Designing a minibinder against a bacterial N-acetyltransferase domain-containing protein

Target sequence: MEIRIQKPTSADFPFIEWLWADKATTEVLGGPFTFPEEMRADWLKSKNLTANAYFIIKKGSESVGEVSFRDFEKGTAWLNIKVAARFRGQQIAQKAMQLFLDFFQNECAGIVMLDEVRQENKAGIAFLLKFGFKIIEEREQTVLLKWIKAAGKEESNE

Starting binder sequence: MFSRARVFRALDGKLKLELRSESGEVKEFEIEDVAEAFKIIREHIGSDKPLPFDMSSSGELIFDL

Structure prediction before any mutation:
Amino acid sequence: MEIRIQKPTSADFPFIEWLWADKATTEVLGGPFTFPEEMRADWLKSKNLTANAYFIIKKGSESVGEVSFRDFEKGTAWLNIKVAARFRGQQIAQKAMQLFLDFFQNECAGIVMLDEVRQENKAGIAFLLKFGFKIIEEREQTVLLKWIKAAGKEESNE
Amino acid sequence: MFSRARVFRALDGKLKLELRSESGEVKEFEIEDVAEAFKIIREHIGSDKPLPFDMSSSGELIFDL
Repeated sequence: MEIRIQKPTSADFPFIEWLWADKATTEVLGGPFTFPEEMRADWLKSKNLTANAYFIIKKGSESVGEVSFRDFEKGTAWLNIKVAARFRGQQIAQKAMQLFLDFFQNECAGIVMLDEVRQENKAGIAFLLKFGFKIIEEREQTVLLKWIKAAGKEESNE
Repeated sequence: MFSRARVFRALDGKLKLELRSESGEVKEFEIEDVAEAFKIIREHIGSDKPLPFDMSSSGELIFDL
């Protein structure tokens, strides 16, 4: 079982549209949303802009989720990650996040990743804390979490 | 000129679109679906440029205009 992240192509739209509309997957994230078909080309083109990065999460040949950032500026960006509900409990999000944060810091010169998560999404918050995100603000209905590039924490050798 | 849009579910369960300018002007619309939001955005910016958007972890679709 191999987990990898892959840039989207137009062939991925059936999966993306299904994922965003899947109630079991997106309910805790504020969805579902119907992806407008007329936006396909514009959306895909926008993922080639330097402020954004988007990947399909693959398990072997299967598409199982997505991970992305938006609004990249001065080393800071905003996270999105979701794994289809039927694939939860298999450490897929954990493996995809490791790959994505490596990409963010090594390929994009990323320093800070932010995520605002609904208070009710306790599993999502726990997942982010496990990856070293810290809660920096509790808001009315959400929690703001921050990840900072871990320079030398577990790699103290030079 | 509007620079940001977001689609979100209000407390009553209805979808809303918010347009925001750099100067702080805000317009809000009740909408039926995301396709309607896209149409309203296009009408307000008068441009065919690509509209980047993503779903946030807080339950919003975020558009960079």

The site on the target combines a loop containing Gly31, Pro32 and Phe33, helical residues such as Trp20, Met39, Asp42, Trp43 and Lys47, and strands bearing Arg70, Lys82 and Asp115 through Arg118. The 65-residue binder meets it mainly with its helix, its last two strands and the neighbouring loops. Every structure and every effect on binding described here is computed, and none is measured. Each variant adds one binder mutation to the running best, which is initially the starting design.

1. Problem: Binder Leu15, in the second strand, rests against target Phe33. L15Y would impair recognition of the target. True? Solution: Not true; predicted recognition stays steady. Tyrosine keeps that contact and hydrogen-bonds to the backbone of target Pro32, but binder Arg9 loses its own bond there, so the changes may cancel.

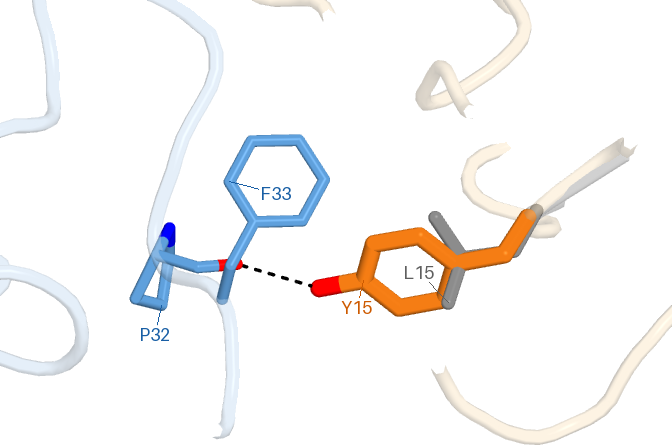
L15Y near target Pro32 and Phe33, with the old side chain gray, the new one orange and target residues blue. Only one of the repeated predictions is pictured each time, with dashes for its possible hydrogen bonds; the text goes by what most predictions agree on, which may be fewer bonds.

2. Problem: Binder Ile62, in the last strand, lies against target Arg70. What happens to affinity with I62T? Solution: Predicted affinity holds steady. Threonine's hydroxyl offers Arg70 a hydrogen bond, apparently a fair exchange for the nonpolar contact.

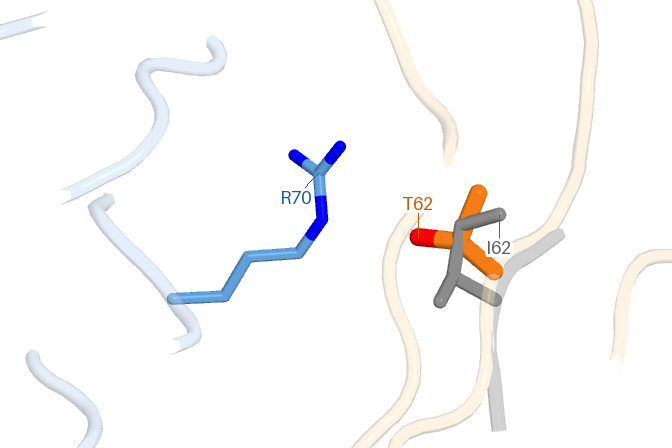
I62T beside target Arg70.

3. Problem: Ala35, in the binder's helix, only grazes target Pro36 and Glu38. Does A35V compromise binding relative to the running best? Solution: No, it is predicted to match it. Valine reaches both residues, but this extra surface seems to count for little.

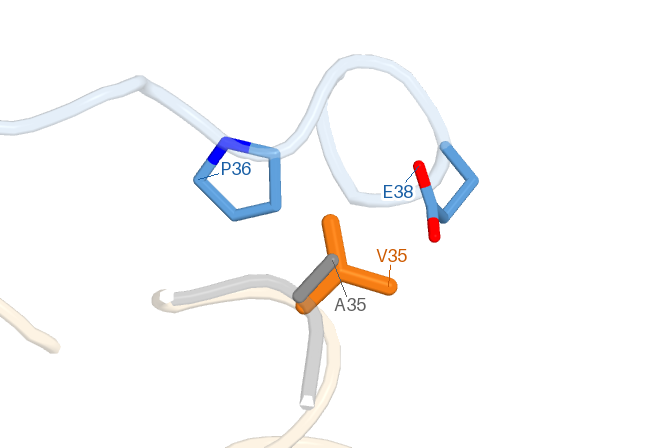
A35V with target Pro36 and Glu38.

4. Problem: Binder Val7, in the first strand, hardly reaches target Phe33. V7L would impair recognition. True? Solution: Not true; modelled recognition is about the same. Leucine meets the ring, while binder Phe53 loses contact with target Met39, possibly offsetting the gain.

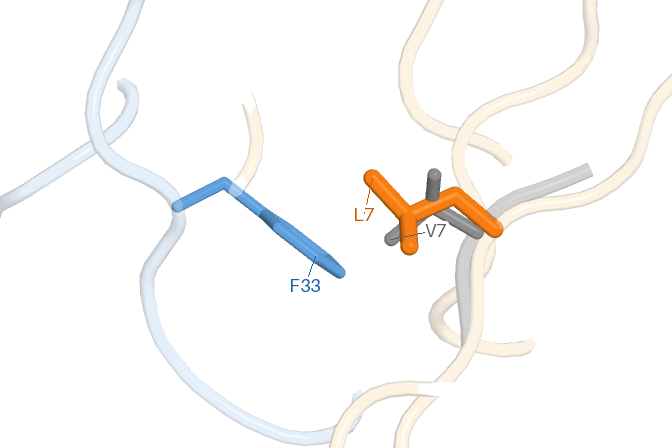
V7L beside target Phe33.

5. Problem: Binder Leu51, in the loop after the helix, brushes target Asp42. What does L51D do to affinity? Solution: Computed affinity holds steady. Aspartate finds no lasting partner, and the salt bridge from binder Arg42 to target Asp42 disappears, suggesting that this bridge is dispensable here.

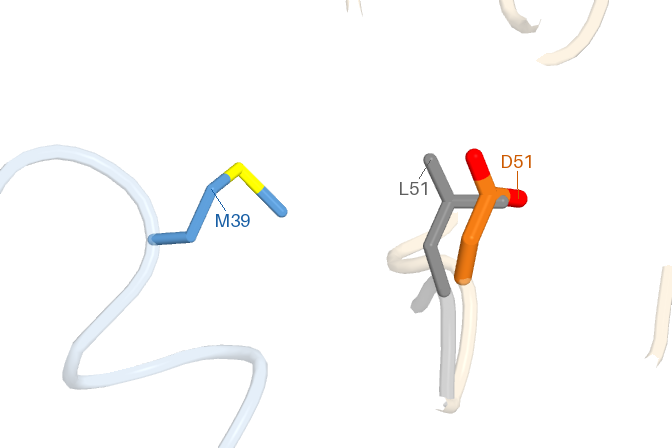
L51D with target Met39.

6. Problem: Binder Phe53, in the same loop, touches target Trp20, Phe35, Met39 and Trp43, and its backbone hydrogen-bonds to target Trp43 and Lys47. Does F53L compromise binding? Solution: No, the prediction matches the running best. Leucine keeps all but the Phe35 contact, so an aromatic ring appears unnecessary.

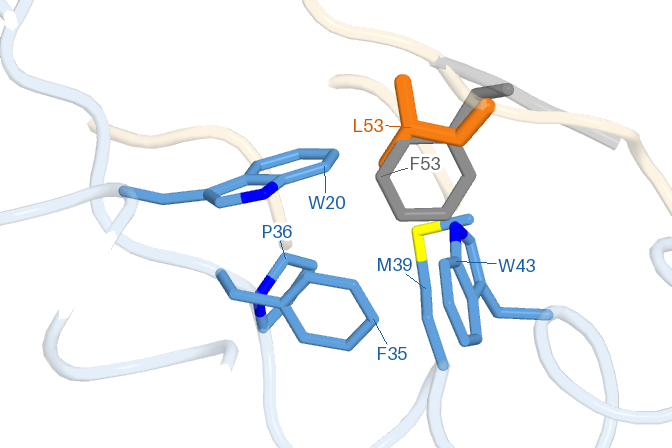
F53L among target Trp20, Phe35, Met39 and Trp43.

7. Problem: Binder Leu61, in the last strand, sits against target Trp20 and Phe33. L61N would impair recognition. True? Solution: True, predicted recognition is severely impaired. The variant cannot be placed reliably on the target, so its contacts are unknown. A polar amide probably suits these two aromatic rings poorly.

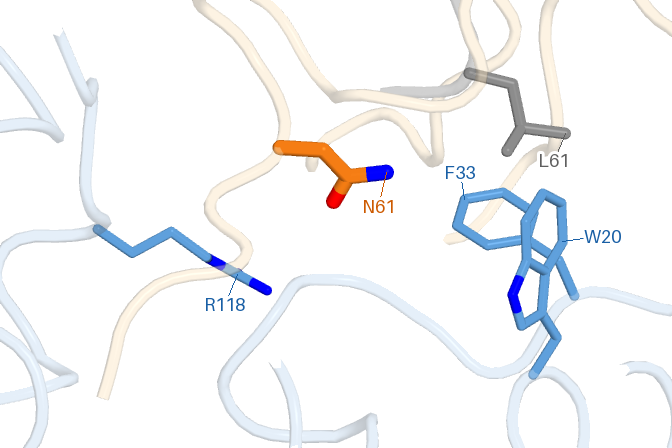
L61N laid onto the earlier design's pose, with target Trp20, Phe33 and Arg118.

8. Problem: Phe38, in the binder's helix, leans on target Met39. What happens to affinity when F38R is introduced? Solution: Predicted affinity barely moves. Arginine keeps that contact and forms a salt bridge with target Asp42. Losses elsewhere may balance this, including the bridge from binder Asp54 to target Lys47.

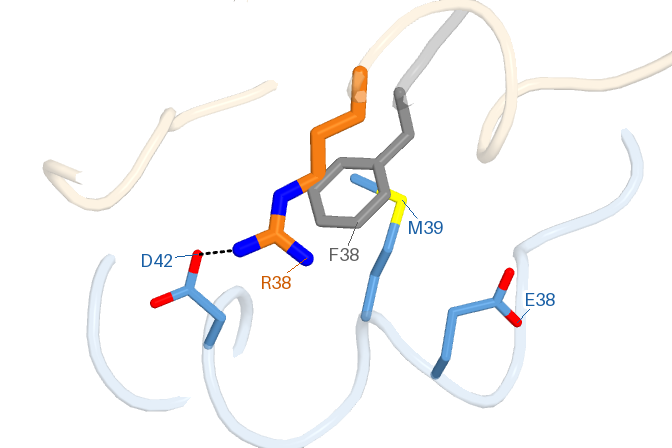
F38R with target Glu38, Met39 and Asp42.

9. Problem: Binder Ala35 still sits just within reach of target Pro36 and Glu38. Does A35G compromise binding? Solution: No, computed binding is comparable. Glycine also skims both residues. With valine tolerated too, this position seems indifferent to modest size changes. None of the mutations so far is carried forward.

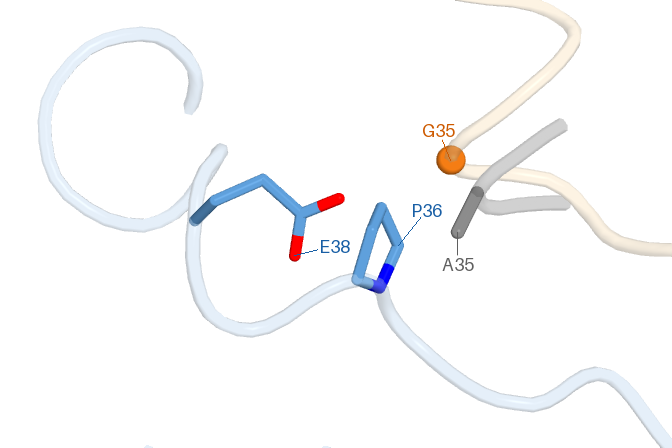
A35G near target Pro36 and Glu38.

10. Problem: Binder Met55, in the fourth strand, contacts target Trp20, Phe33 and Lys82. M55Y would impair recognition. True? Solution: Not true; predicted recognition improves greatly, and this variant becomes the running best. Tyrosine keeps those partners, reaches target Thr26 and Leu29, and hydrogen-bonds to the backbone of target Gly31, while its own backbone bonds to Lys82. The ring likely fills the largely nonpolar pocket better, with its hydroxyl anchoring it.

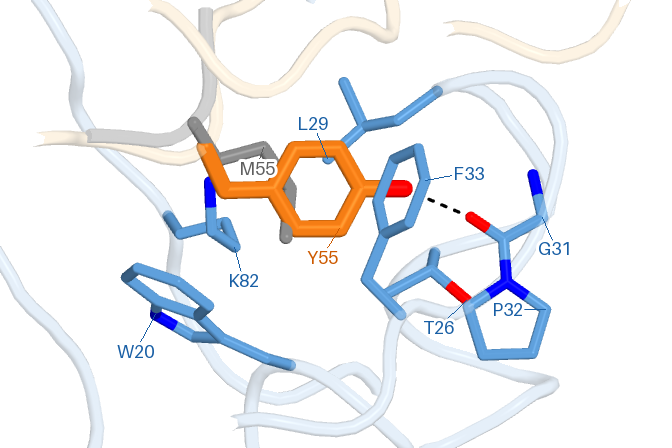
M55Y among target Trp20, Thr26, Leu29, Gly31, Phe33 and Lys82.

11. Problem: Binder Phe53 began with its ring against target Trp20, Phe35, Met39 and Trp43. With Tyr55 in place, what does F53A do to affinity? Solution: Predicted affinity rises, and the mutation is kept. Alanine packs only against Met39 but preserves both backbone hydrogen bonds. Binder Val7 and Val34 now reach target Phe33, so removing bulk may let the surrounding surfaces settle together.

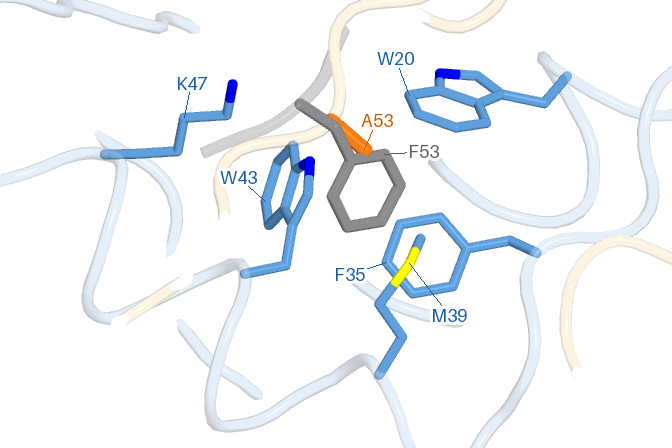
F53A with target Trp20, Phe35, Met39, Trp43 and Lys47.

12. Problem: Binder Lys49, in the loop after the helix, makes only glancing contact with target Asp42. Does K49H compromise binding? Solution: Yes, predicted binding weakens. Histidine has no steady partner, and binder Val7 and Val34 lose target Phe33. Losing a positive charge near Asp42 might matter, but the contacts give no clear cause.

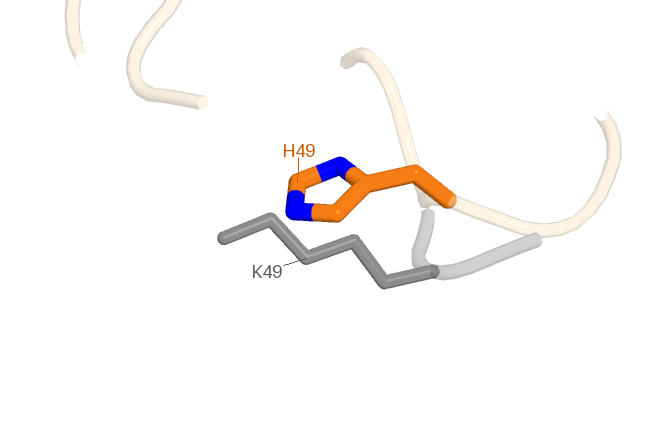
K49H, with the old binder laid onto the new pose and no target residue close enough to draw.

13. Problem: Binder Gly59, in the last strand, lightly touches target Leu29, Phe33 and Arg118. G59R would impair recognition. True? Solution: True, modelled recognition is far poorer. Arginine gains a salt bridge to target Glu116 and lies against Arg118, but binder Ser57 loses contact with target Val117. A long, positive side chain may crowd this spot or strain a backbone suited to glycine.

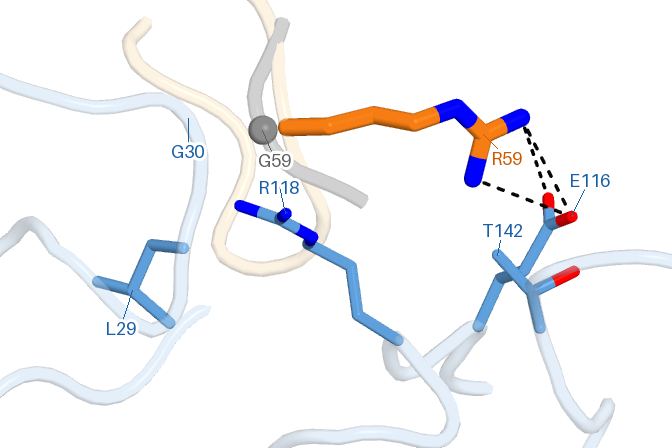
G59R with target Leu29, Gly30, Glu116, Arg118 and Thr142.

14. Problem: Binder Leu51 now hydrogen-bonds through its backbone to target Asp42. What happens to affinity with L51I? Solution: Computed affinity rises, giving a new running best. Isoleucine keeps the same bond. Binder Asp54 switches its salt bridge from target Arg70 to target Lys47, and binder Asp64 takes up Arg70. The benefit is probably indirect, perhaps through the loop's shape.

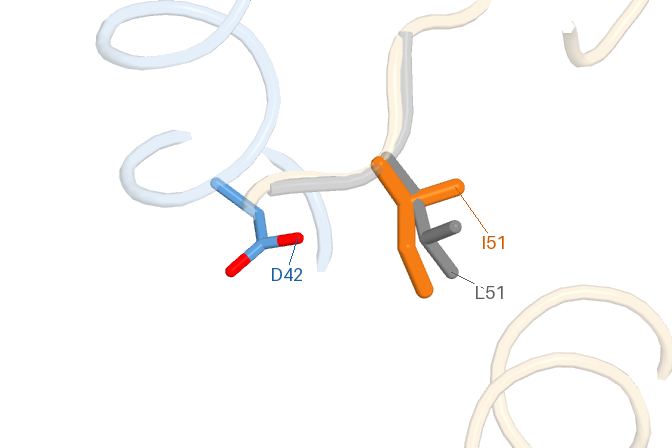
L51I beside target Asp42.

15. Problem: Binder Phe63, in the last strand, scarcely touches target Met39. Does F63Y compromise binding? Solution: Yes, it is predicted to. Tyrosine makes no stable target contact, and binder Asp54 swings from target Lys47 back to target Arg70. The added hydroxyl may disturb nearby packing without finding a partner on the target.

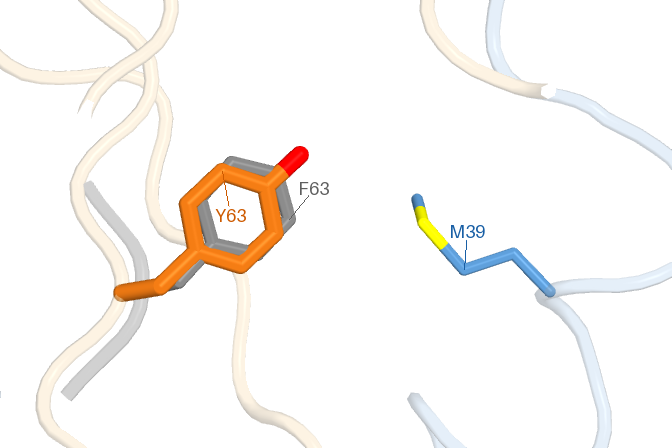
F63Y near target Met39.

16. Problem: Binder Ala53 touches target Met39 and makes backbone hydrogen bonds to target Trp43 and Lys47. A53G would impair recognition. True? Solution: True, predicted recognition declines. Glycine keeps only the bond to Trp43. Phenylalanine, leucine and alanine all hold Met39 and both bonds, so at least a methyl group seems needed to seat this loop.

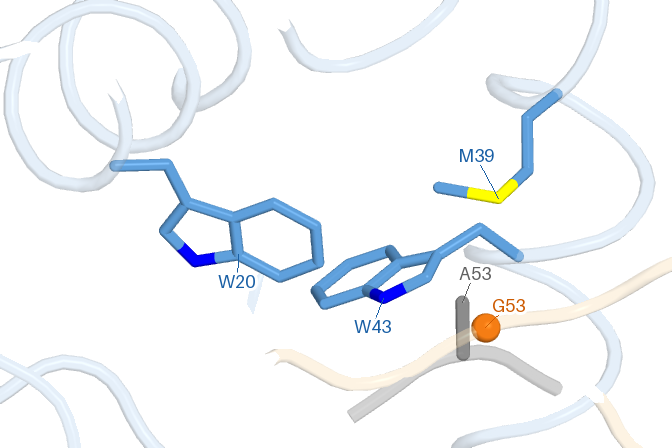
A53G with target Trp20, Met39 and Trp43.

17. Problem: Binder Tyr55 sits among target Trp20, Thr26, Leu29, Phe33 and Lys82 and bonds to the backbone of target Gly31. What does Y55E do to affinity? Solution: Predicted affinity falls. Glutamate hydrogen-bonds to Trp20 and forms a salt bridge with Lys82, but gives up most of the packing and approaches the negative charge of target Glu66. Filling this pocket apparently matters more than pairing with its lysine.

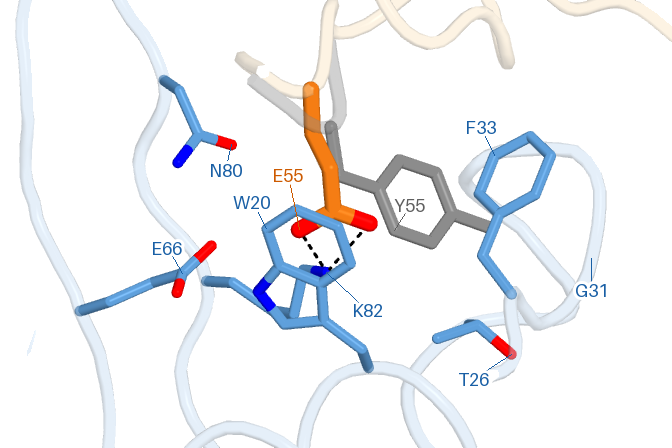
Y55E with target Trp20, Thr26, Gly31, Phe33, Glu66 and Lys82.

18. Problem: Binder Leu61 still rests on target Trp20 and Phe33. Does L61I compromise binding? Solution: No, modelled binding is level, and leucine stays. Isoleucine touches both rings. Set beside the asparagine variant, this suggests that nonpolar character matters more than exact branching.

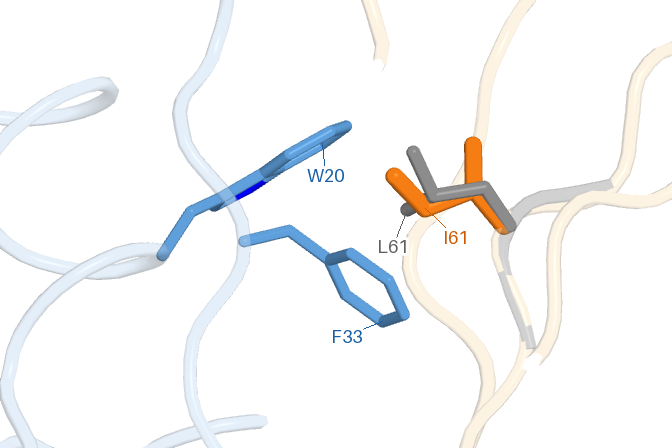
L61I against target Trp20 and Phe33.

19. Problem: Binder Ser57, in the loop between the last two strands, hydrogen-bonds to target Asp115, touches target Val117 and pairs backbones with target Arg118. S57D would impair recognition. True? Solution: Not true; predicted recognition stays steady, and serine remains. Aspartate keeps the backbone pairing and bonds to the backbone of target Ile81, which may offset having a like charge beside Asp115.

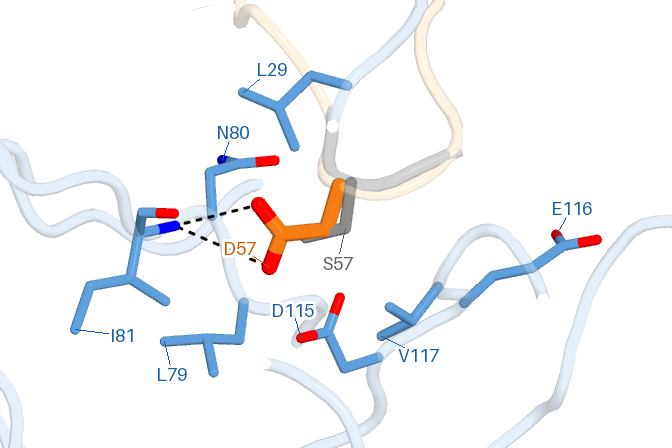
S57D with target Asn80, Ile81, Asp115, Glu116 and Val117.

The best design overall carries M55Y, F53A and L51I. It is predicted to bind far better than the starting design, with a confidently modelled interface.

Final binder sequence: MFSRARVFRALDGKLKLELRSESGEVKEFEIEDVAEAFKIIREHIGSDKPIPADYSSSGELIFDL

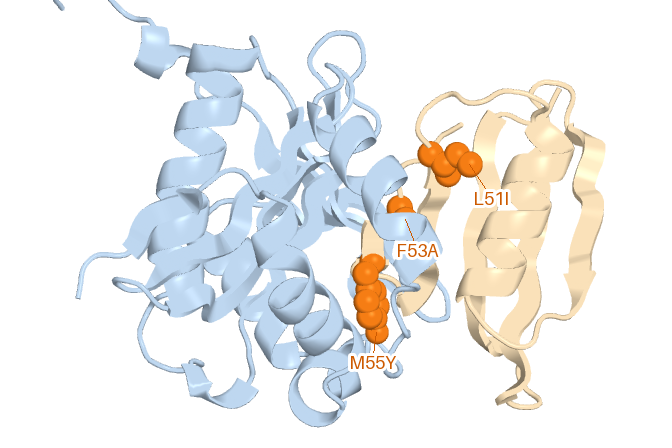
The final complex, with the target pale blue, the binder pale orange and side chains that differ from the start shown as orange spheres.

The predictions favor a binder built around target Trp20 and Phe33. Binder position 55 does best with tyrosine, which fills the pocket and bonds to the target backbone, while position 61 wants a nonpolar side chain such as leucine or isoleucine. In the loop facing target Asp42, Trp43 and Lys47, they favor isoleucine at binder position 51 and alanine at 53, both holding the target through backbone hydrogen bonds. Binder positions 15, 35, 38, 57 and 62 tolerate the substitutions tried.

The predictions also favor keeping binder Lys49, Gly59 and Phe63, although these hardly touch the target. They argue against asparagine at 61, arginine at 59, glutamate at 55 and glycine at 53. A new salt bridge is no guarantee of better predicted binding, especially when it costs packing or crowds the interface.